# Designing a nanobody against an S4 domain protein

The target is an RNA-binding S4 domain-containing protein from the Terrabacteria group.

Target sequence: MTVPIRDESIRLGQFLKLANMIDSGAEAKMVIADGEVTVNGEVELRRGRQLRVGDIVTVGGVSVTVATE

Starting nanobody, numbered sequentially along the chain: EVQLVESGGGVVQPGGSLRLSCAASGFSVSENMMYWYRQAAGIERELIASIFLRGFTIYVDSVKGRFTISRDNSENTMYLQMNSLRAEDTGLYYCASYNPKLGRRPGEFAYWGQGTLVTVSS

The predicted pose of the binder on its target:
Amino acid sequence: MTVPIRDESIRLGQFLKLANMIDSGAEAKMVIADGEVTVNGEVELRRGRQLRVGDIVTVGGVSVTVATE
Amino acid sequence: EVQLVESGGGVVQPGGSLRLSCAASGFSVSENMMYWYRQAAGIERELIASIFLRGFTIYVDSVKGRFTISRDNSENTMYLQMNSLRAEDTGLYYCASYNPKLGRRPGEFAYWGQGTLVTVSS
Repeated sequence: MTVPIRDESIRLGQFLKLANMIDSGAEAKMVIADGEVTVNGEVELRRGRQLRVGDIVTVGGVSVTVATE
Repeated sequence: EVQLVESGGGVVQPGGSLRLSCAASGFSVSENMMYWYRQAAGIERELIASIFLRGFTIYVDSVKGRFTISRDNSENTMYLQMNSLRAEDTGLYYCASYNPKLGRRPGEFAYWGQGTLVTVSS
């Protein structure tokens, strides 16, 4: 599954909401801080982690790849 | 010692319902991400539902709207309510847990149950 982004990069917290993986920014903040999100197979604790095309984000066992529009 | 024990599987007609239980010991269900997986014969296990530390849930499209994951912290048990069952839901259902404080690779779950069999047949 892929989700396109408008810019060259996007912050992890914004991506989770854009990809409809999380319903709100508050949920994104909590699940990231709790260690429940990985980027490229490793836990990412920073809500502001910049994602680029080709990065793979996994939440709750569901993986989504960052893509171009 | 950590154990996960699934129960509630059985034979049901299409359109029927079942509720699966995953009883945990050795850890609190509120302190782990918890998952339901299923495995049909000859196919790899597939994730079907997840519940997060704070109670948020994720479902794969094939079960969304029909299955509901939940937990009861007082019983230290996770549940899977399965409604509108279809023949393709037949398989062995596993629960799994992952404690994010203990590892950095969520795809390698710390603990698995033995599974409970669900058969949907006409």

All structures and binding outcomes here are computed predictions, not measurements.

## The CDR2 and CDR3 loops

Problem: Does mutating the binder from I to Y at position 58 in CDR2, and Y to P at position 98 in CDR3, leave its affinity intact?

Solution: No, predicted affinity drops. Neither the starting nanobody nor this design can be placed reliably on the target, so no contact explains the difference. The starting sequence remains the current lead.

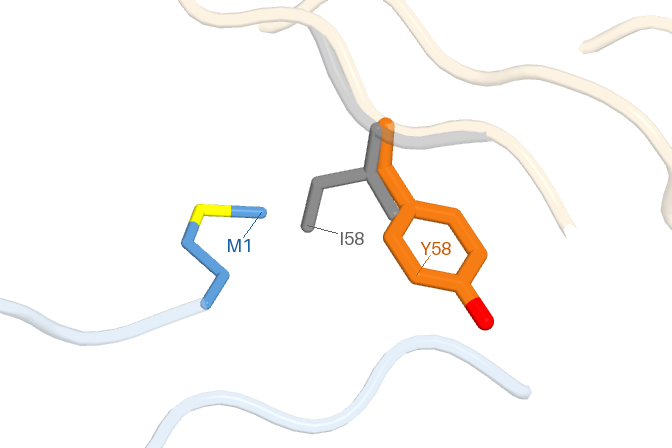
I to Y at position 58 near target M1, with the old binder overlaid on the new pose, the old side chain gray, the new one orange and the target blue. Only one of the repeated predictions is pictured each time, with dashes for its possible hydrogen bonds; a bond that most other predictions lack is treated as absent in the text.

Problem: A colleague thinks that F to A at position 56 in CDR2, with P to K at position 100 and P to S at position 106 in CDR3, weakens binding. Do the predictions agree?

Solution: Yes, modelled binding is weaker, and the mutations are dropped. They remove an aromatic ring and two prolines that may stiffen the loop, but with both poses uncertain, the cause stays open.

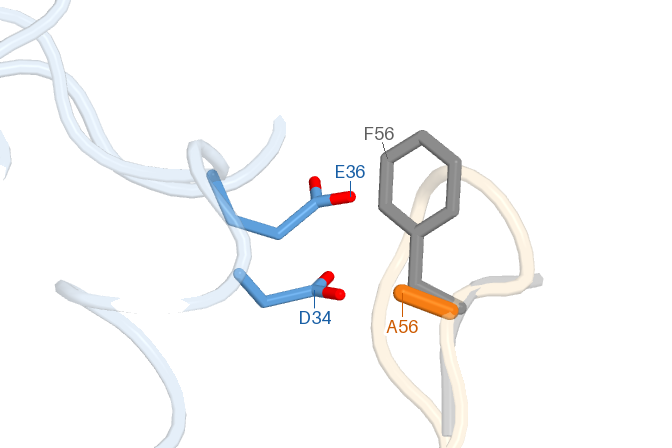
F to A at position 56 near target D34 and E36, with the old binder overlaid on the new pose.

Problem: How do I to M at position 58 and E to G at position 108 in CDR3 alter the way the binder recognises the target?

Solution: Predicted recognition worsens, so we keep the starting sequence. Methionine adds side-chain freedom and glycine adds backbone freedom, but again there is no dependable interface against which to judge them.

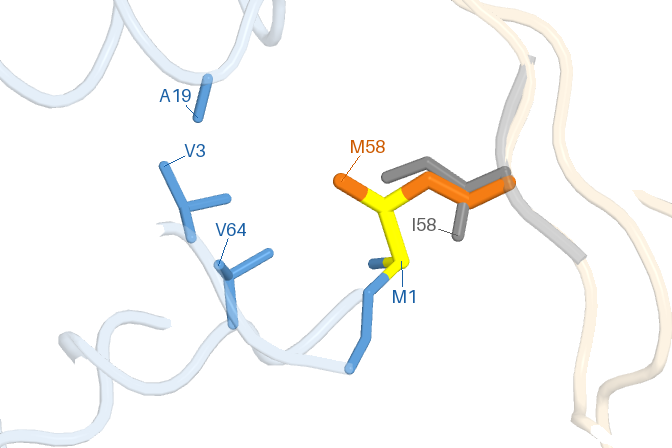
I to M at position 58 near target M1, V3, A19 and V64, with the old binder overlaid on the new pose.

Problem: Would one anticipate weaker binding from F to K at position 52 together with F to R at position 56?

Solution: Yes, weaker binding is predicted, and the current lead stands. Two CDR2 rings become positive charges, which are costlier to bury. That is only a possible reason, since neither design has a trustworthy pose.

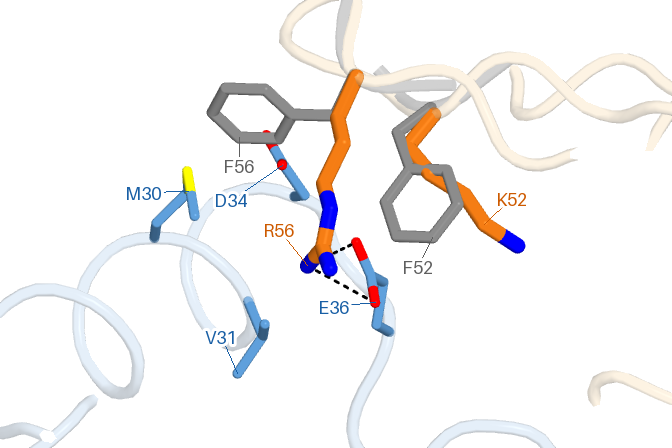
F to K at position 52 and F to R at position 56 near target M30, V31, D34 and E36, with the old binder overlaid on the new pose.

Problem: Can we make Y to R at position 98 and P to E at position 106 without worrying about losing binding?

Solution: Yes, binding is expected to improve, and this design becomes the current lead. A well-defined pose appears for the first time. Binder R98 hydrogen-bonds to the backbone of target G35. Binder E106 hydrogen-bonds to target T38 and T58, rests against both and G41, and forms a backbone-to-backbone hydrogen bond with G41.

Glutamate can accept hydrogen bonds from threonine hydroxyls, and it has the backbone NH that proline lacks. This plausibly helps anchor CDR3, although the two mutations arrive together and neither can claim the gain alone.

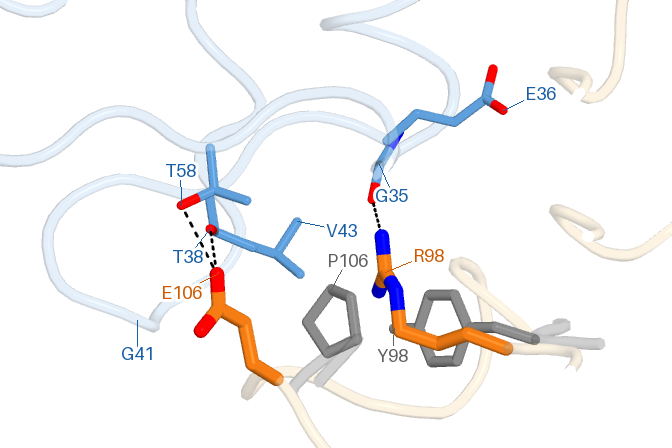
P to E at position 106 and Y to R at position 98 among target G35, T38, G41 and T58.

## Around target V31, E36 and V59

Problem: Is F to L at position 52, with I to K at position 58, an improvement over the current lead?

Solution: No, it is a predicted step backward, and we discard it. In the current lead, binder F52 lies against target V31, E36, V59 and G60, while binder I58 touches target V59. After the mutations, the pose is uncertain. Lysine seems a poor neighbour for a nonpolar valine, but this pair cannot tell us which mutation is responsible.

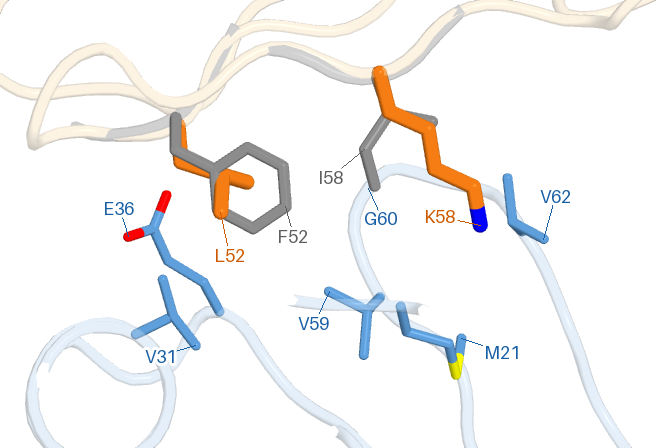
F to L at position 52 and I to K at position 58, overlaid on the earlier pose near target V31, E36, V59 and G60.

Problem: Does affinity stay intact when I to K at position 58 is paired instead with N to H at position 32 in CDR1?

Solution: No, computed affinity falls, and neither mutation is kept. Binder N32 has no stable contact to lose, whereas I58 has target V59, and the new design lacks a reliable pose. Suspicion grows around the lysine, which this design shares with the previous one.

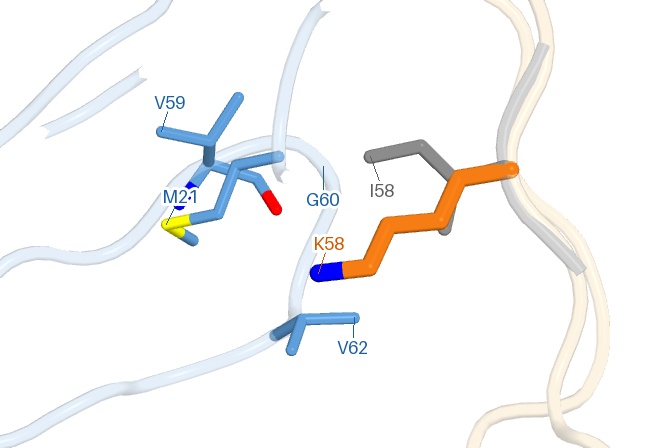
I to K at position 58, overlaid on the earlier pose near target M21, V59, G60 and V62.

Problem: Is it true, as a colleague suggests, that S to R at position 50, F to W at position 56 and I to Q at position 58 make a poorer binder?

Solution: Yes, predicted binding is far poorer, so the current lead stays. Its S50 nestles against target G60 and hydrogen-bonds to that backbone, its F56 covers target E27 and V31, and its I58 meets target V59. The new design has no dependable placement. Arginine and tryptophan may crowd this CDR2 surface, while glutamine puts a polar group at a nonpolar contact.

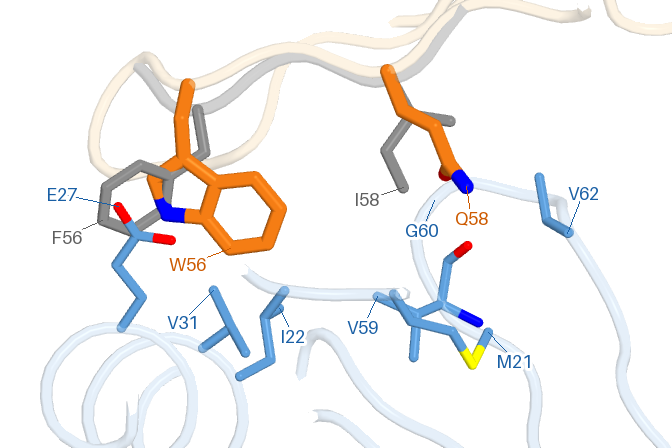
F to W at position 56 and I to Q at position 58, overlaid on the earlier pose near target E27, V31 and V59.

Problem: What happens to recognition with M to R at position 33 in CDR1 and I to L at position 58?

Solution: Modelled recognition worsens sharply, and we set the design aside. Binder M33 and I58 originally touch target E36 and V59, respectively, but no clear pose survives their replacement. An arginine beside a glutamate looks attractive, yet opposite charges also need room and suitable geometry. Leucine's different branching could matter too.

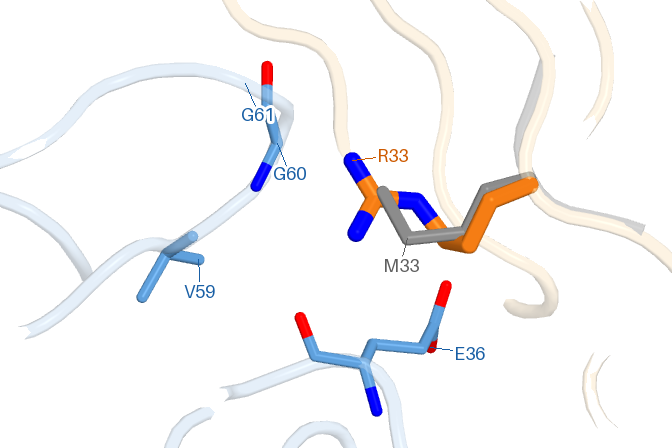
M to R at position 33, overlaid on the earlier pose near target E36, V59, G60 and G61.

## Along the target from D34 to V43

Problem: Should we anticipate weaker binding from R to L at position 54 in CDR2 and E to R at position 106?

Solution: Yes, much weaker binding is predicted, and the current lead is retained. Its R54 leans on target M30 and forms a salt bridge with target D34, while its E106 bonds to target T38, T58 and G41. Leucine cannot make a salt bridge, and arginine's side chain donates hydrogen bonds where glutamate's accepts them. Either mutation could explain why the pose becomes unreliable.

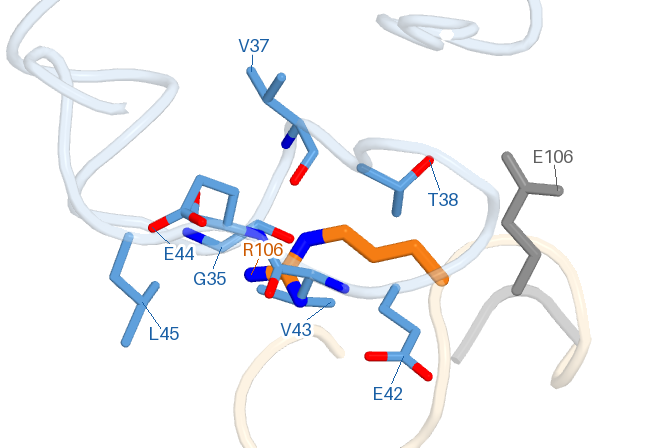
E to R at position 106, overlaid on the earlier pose near target T38, E42, V43 and E44.

Problem: Could we order a design with S to T at position 28, M to S at position 33 and F to L at position 52 without sacrificing binding?

Solution: Yes, predicted binding improves greatly, and all three mutations enter the current lead. Where binder M33 merely touches target E36, S33 hydrogen-bonds to it. Binder L52 keeps the contacts with target V31 and E36 but gives up V59 and G60. In CDR1, T28 makes no lasting contact, just like S28. Elsewhere, binder framework residue L47 gains target V62, and binder L53 stops packing against target E36.

A small hydroxyl partnering a carboxylate is an appealing explanation, though no design isolates it. Notice that L52 also appears in an earlier losing pair, so a mutation cannot be dismissed on one combination.

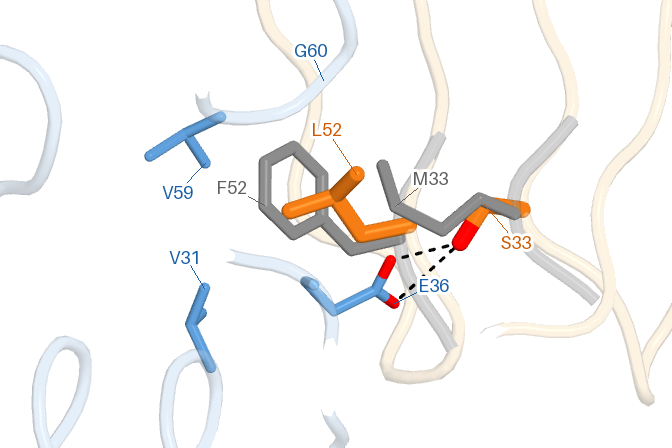
F to L at position 52 and M to S at position 33 among target V31, E36, V59 and G60.

Problem: Does S to V at position 33, with R to D at position 98, improve on the current lead?

Solution: No, it is a large predicted step backward, and we discard it. Binder V33 has no hydroxyl for the hydrogen bond and only grazes target E36. Binder D98 loses arginine's bond to target G35 and finds no steady partner, perhaps because aspartate cannot donate to a backbone carbonyl.

The binder also shifts. Its D61 reaches target M1, while its Y35, L53 and P100 lose their packing against target G60, D34 and G35, respectively.

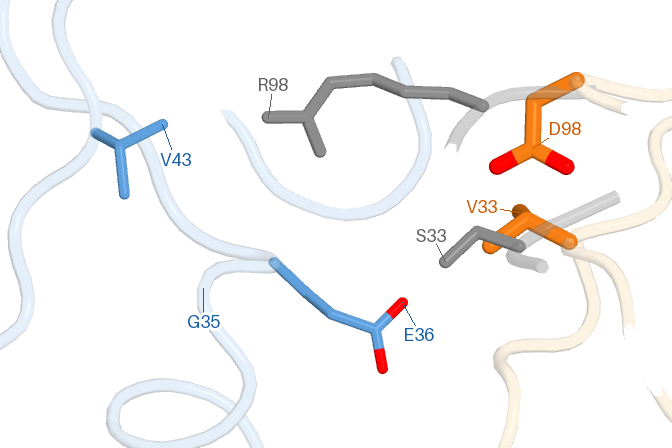
S to V at position 33 and R to D at position 98 near target G35, E36 and V43.

Problem: Do R to L at position 54 and R to Y at position 104 in CDR3 leave affinity intact?

Solution: No, predicted affinity drops steeply, so both arginines stay. Binder R54 contacts target M30 and pairs with D34, and binder R104 bonds backbone to backbone with target V43. Without them, the pose is uncertain. Tyrosine could in principle keep a backbone bond, which makes the missing salt bridge the likelier cause, consistent with the other design carrying L54.

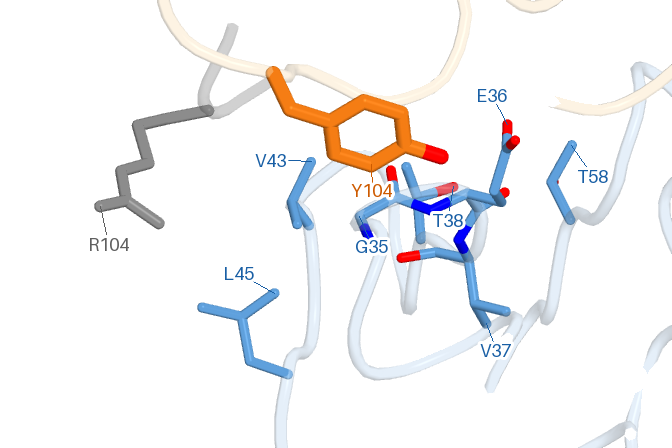
R to Y at position 104, overlaid on the earlier pose near target G35, V37, V43 and L45.

Problem: A colleague expects N to H at position 32 and G to A at position 103 in CDR3 to weaken binding. Is that so?

Solution: No, this design is predicted to bind more strongly and becomes the current lead. Binder position 32 still has no steady partner, and A103 only brushes target V43, as glycine does. Their own contacts therefore do not explain the gain. Elsewhere, binder L53 and E106 gain packing against target E36 and T38, respectively, which suggests an indirect effect on loop shape.

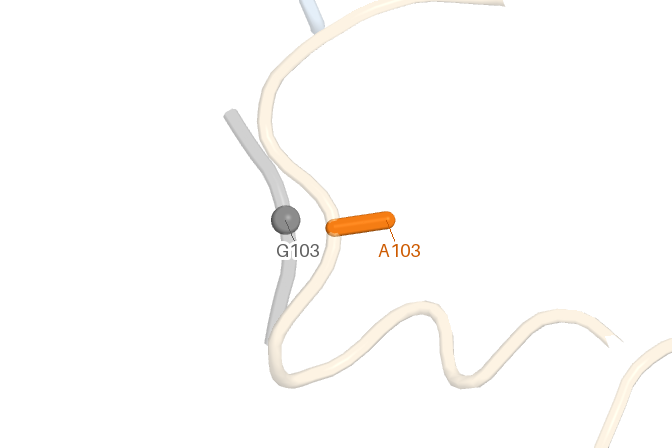
G to A at position 103, with no target residue near enough to be drawn.

## Around the target's V59 to V62 turn

Problem: How do L to R at position 52, I to W at position 58 and R to Q at position 105 in CDR3 alter recognition?

Solution: Predicted recognition becomes far worse, and the current lead holds. Its L52 sits against target V31 and E36, its I58 against target V59 and V62, and its R105 forms a salt bridge with target E42. The new design cannot be placed with confidence. Added charge at position 52, bulk at 58 and lost charge at 105 could each contribute.

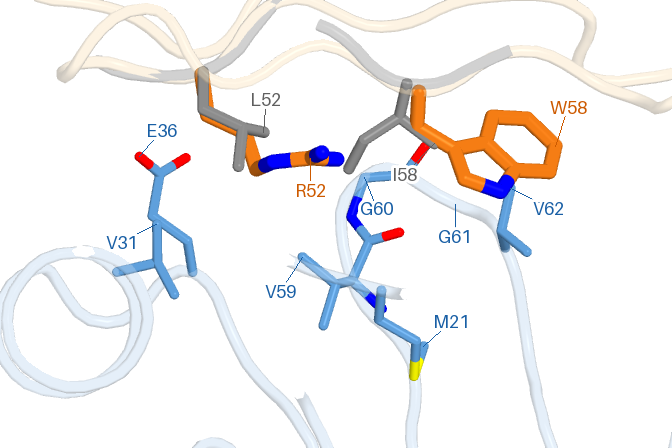
L to R at position 52 and I to W at position 58, overlaid on the earlier pose near target V31, E36, V59 and V62.

Problem: Would one expect a design with S to L at position 33 and S to F at position 50 to bind less well than the current lead?

Solution: Yes, far weaker binding is expected, and both serines are kept. Their hydrogen bonds to target E36 and the G60 backbone give way to simple packing, with binder L33 on target G60 and binder F50 on target V62.

The pose moves. Binder Y35 gains a hydrogen bond to the target's G60 backbone, and binder K64 gains one to target N20. Meanwhile, binder L47 leaves target G61, and binder L53 loses both its packing against target D34 and its backbone bond to E36. The bulkier side chains probably push the binder out of its close fit.

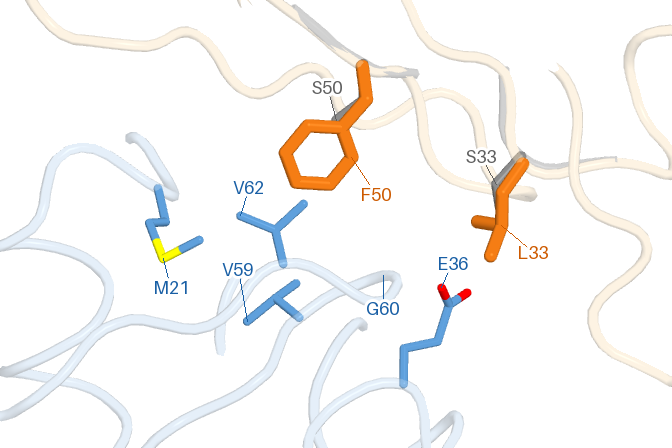
S to F at position 50 and S to L at position 33 near target E36, G60 and V62, with the old binder overlaid on the new pose.

## The whole interface

The best design carries S to T at position 28, N to H at 32, M to S at 33, F to L at 52, Y to R at 98, G to A at 103 and P to E at 106. It is predicted to bind far better than the start, through a confidently modelled interface.

Final sequence: EVQLVESGGGVVQPGGSLRLSCAASGFTVSEHSMYWYRQAAGIERELIASILLRGFTIYVDSVKGRFTISRDNSENTMYLQMNSLRAEDTGLYYCASRNPKLARREGEFAYWGQGTLVTVSS

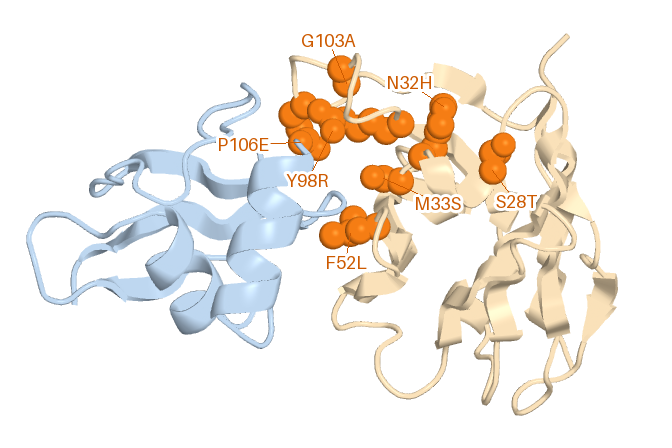
The final complex, with the target pale blue, the binder pale orange and side chains that differ from the start as orange spheres.

What does this target want? The predictions favor small hydroxyl side chains at binder positions 33 and 50, bonding to target E36 and the G60 backbone. Around them they favor hydrophobic packing, with binder L52 and F56 against target V31, and binder Y35, L47 and I58 along target V59 to V62. Binder L53 and P100 cover target D34 to E36.

They also favor arginines at binder positions 54 and 105, opposite target D34 and E42, and glutamate at 106 beside target T38 and T58. The backbones of binder R104 and E106 pair with target V43 and G41. Binder R98 is retained, although its earlier bond to target G35 is not among the final contacts.

Since every design changes several residues, the cautions are inferences. The predictions argue against enlarging the two serines, adding positive charge at binder positions 52 or 56, replacing I58, and removing or reversing the charges at 54, 98, 105 and 106.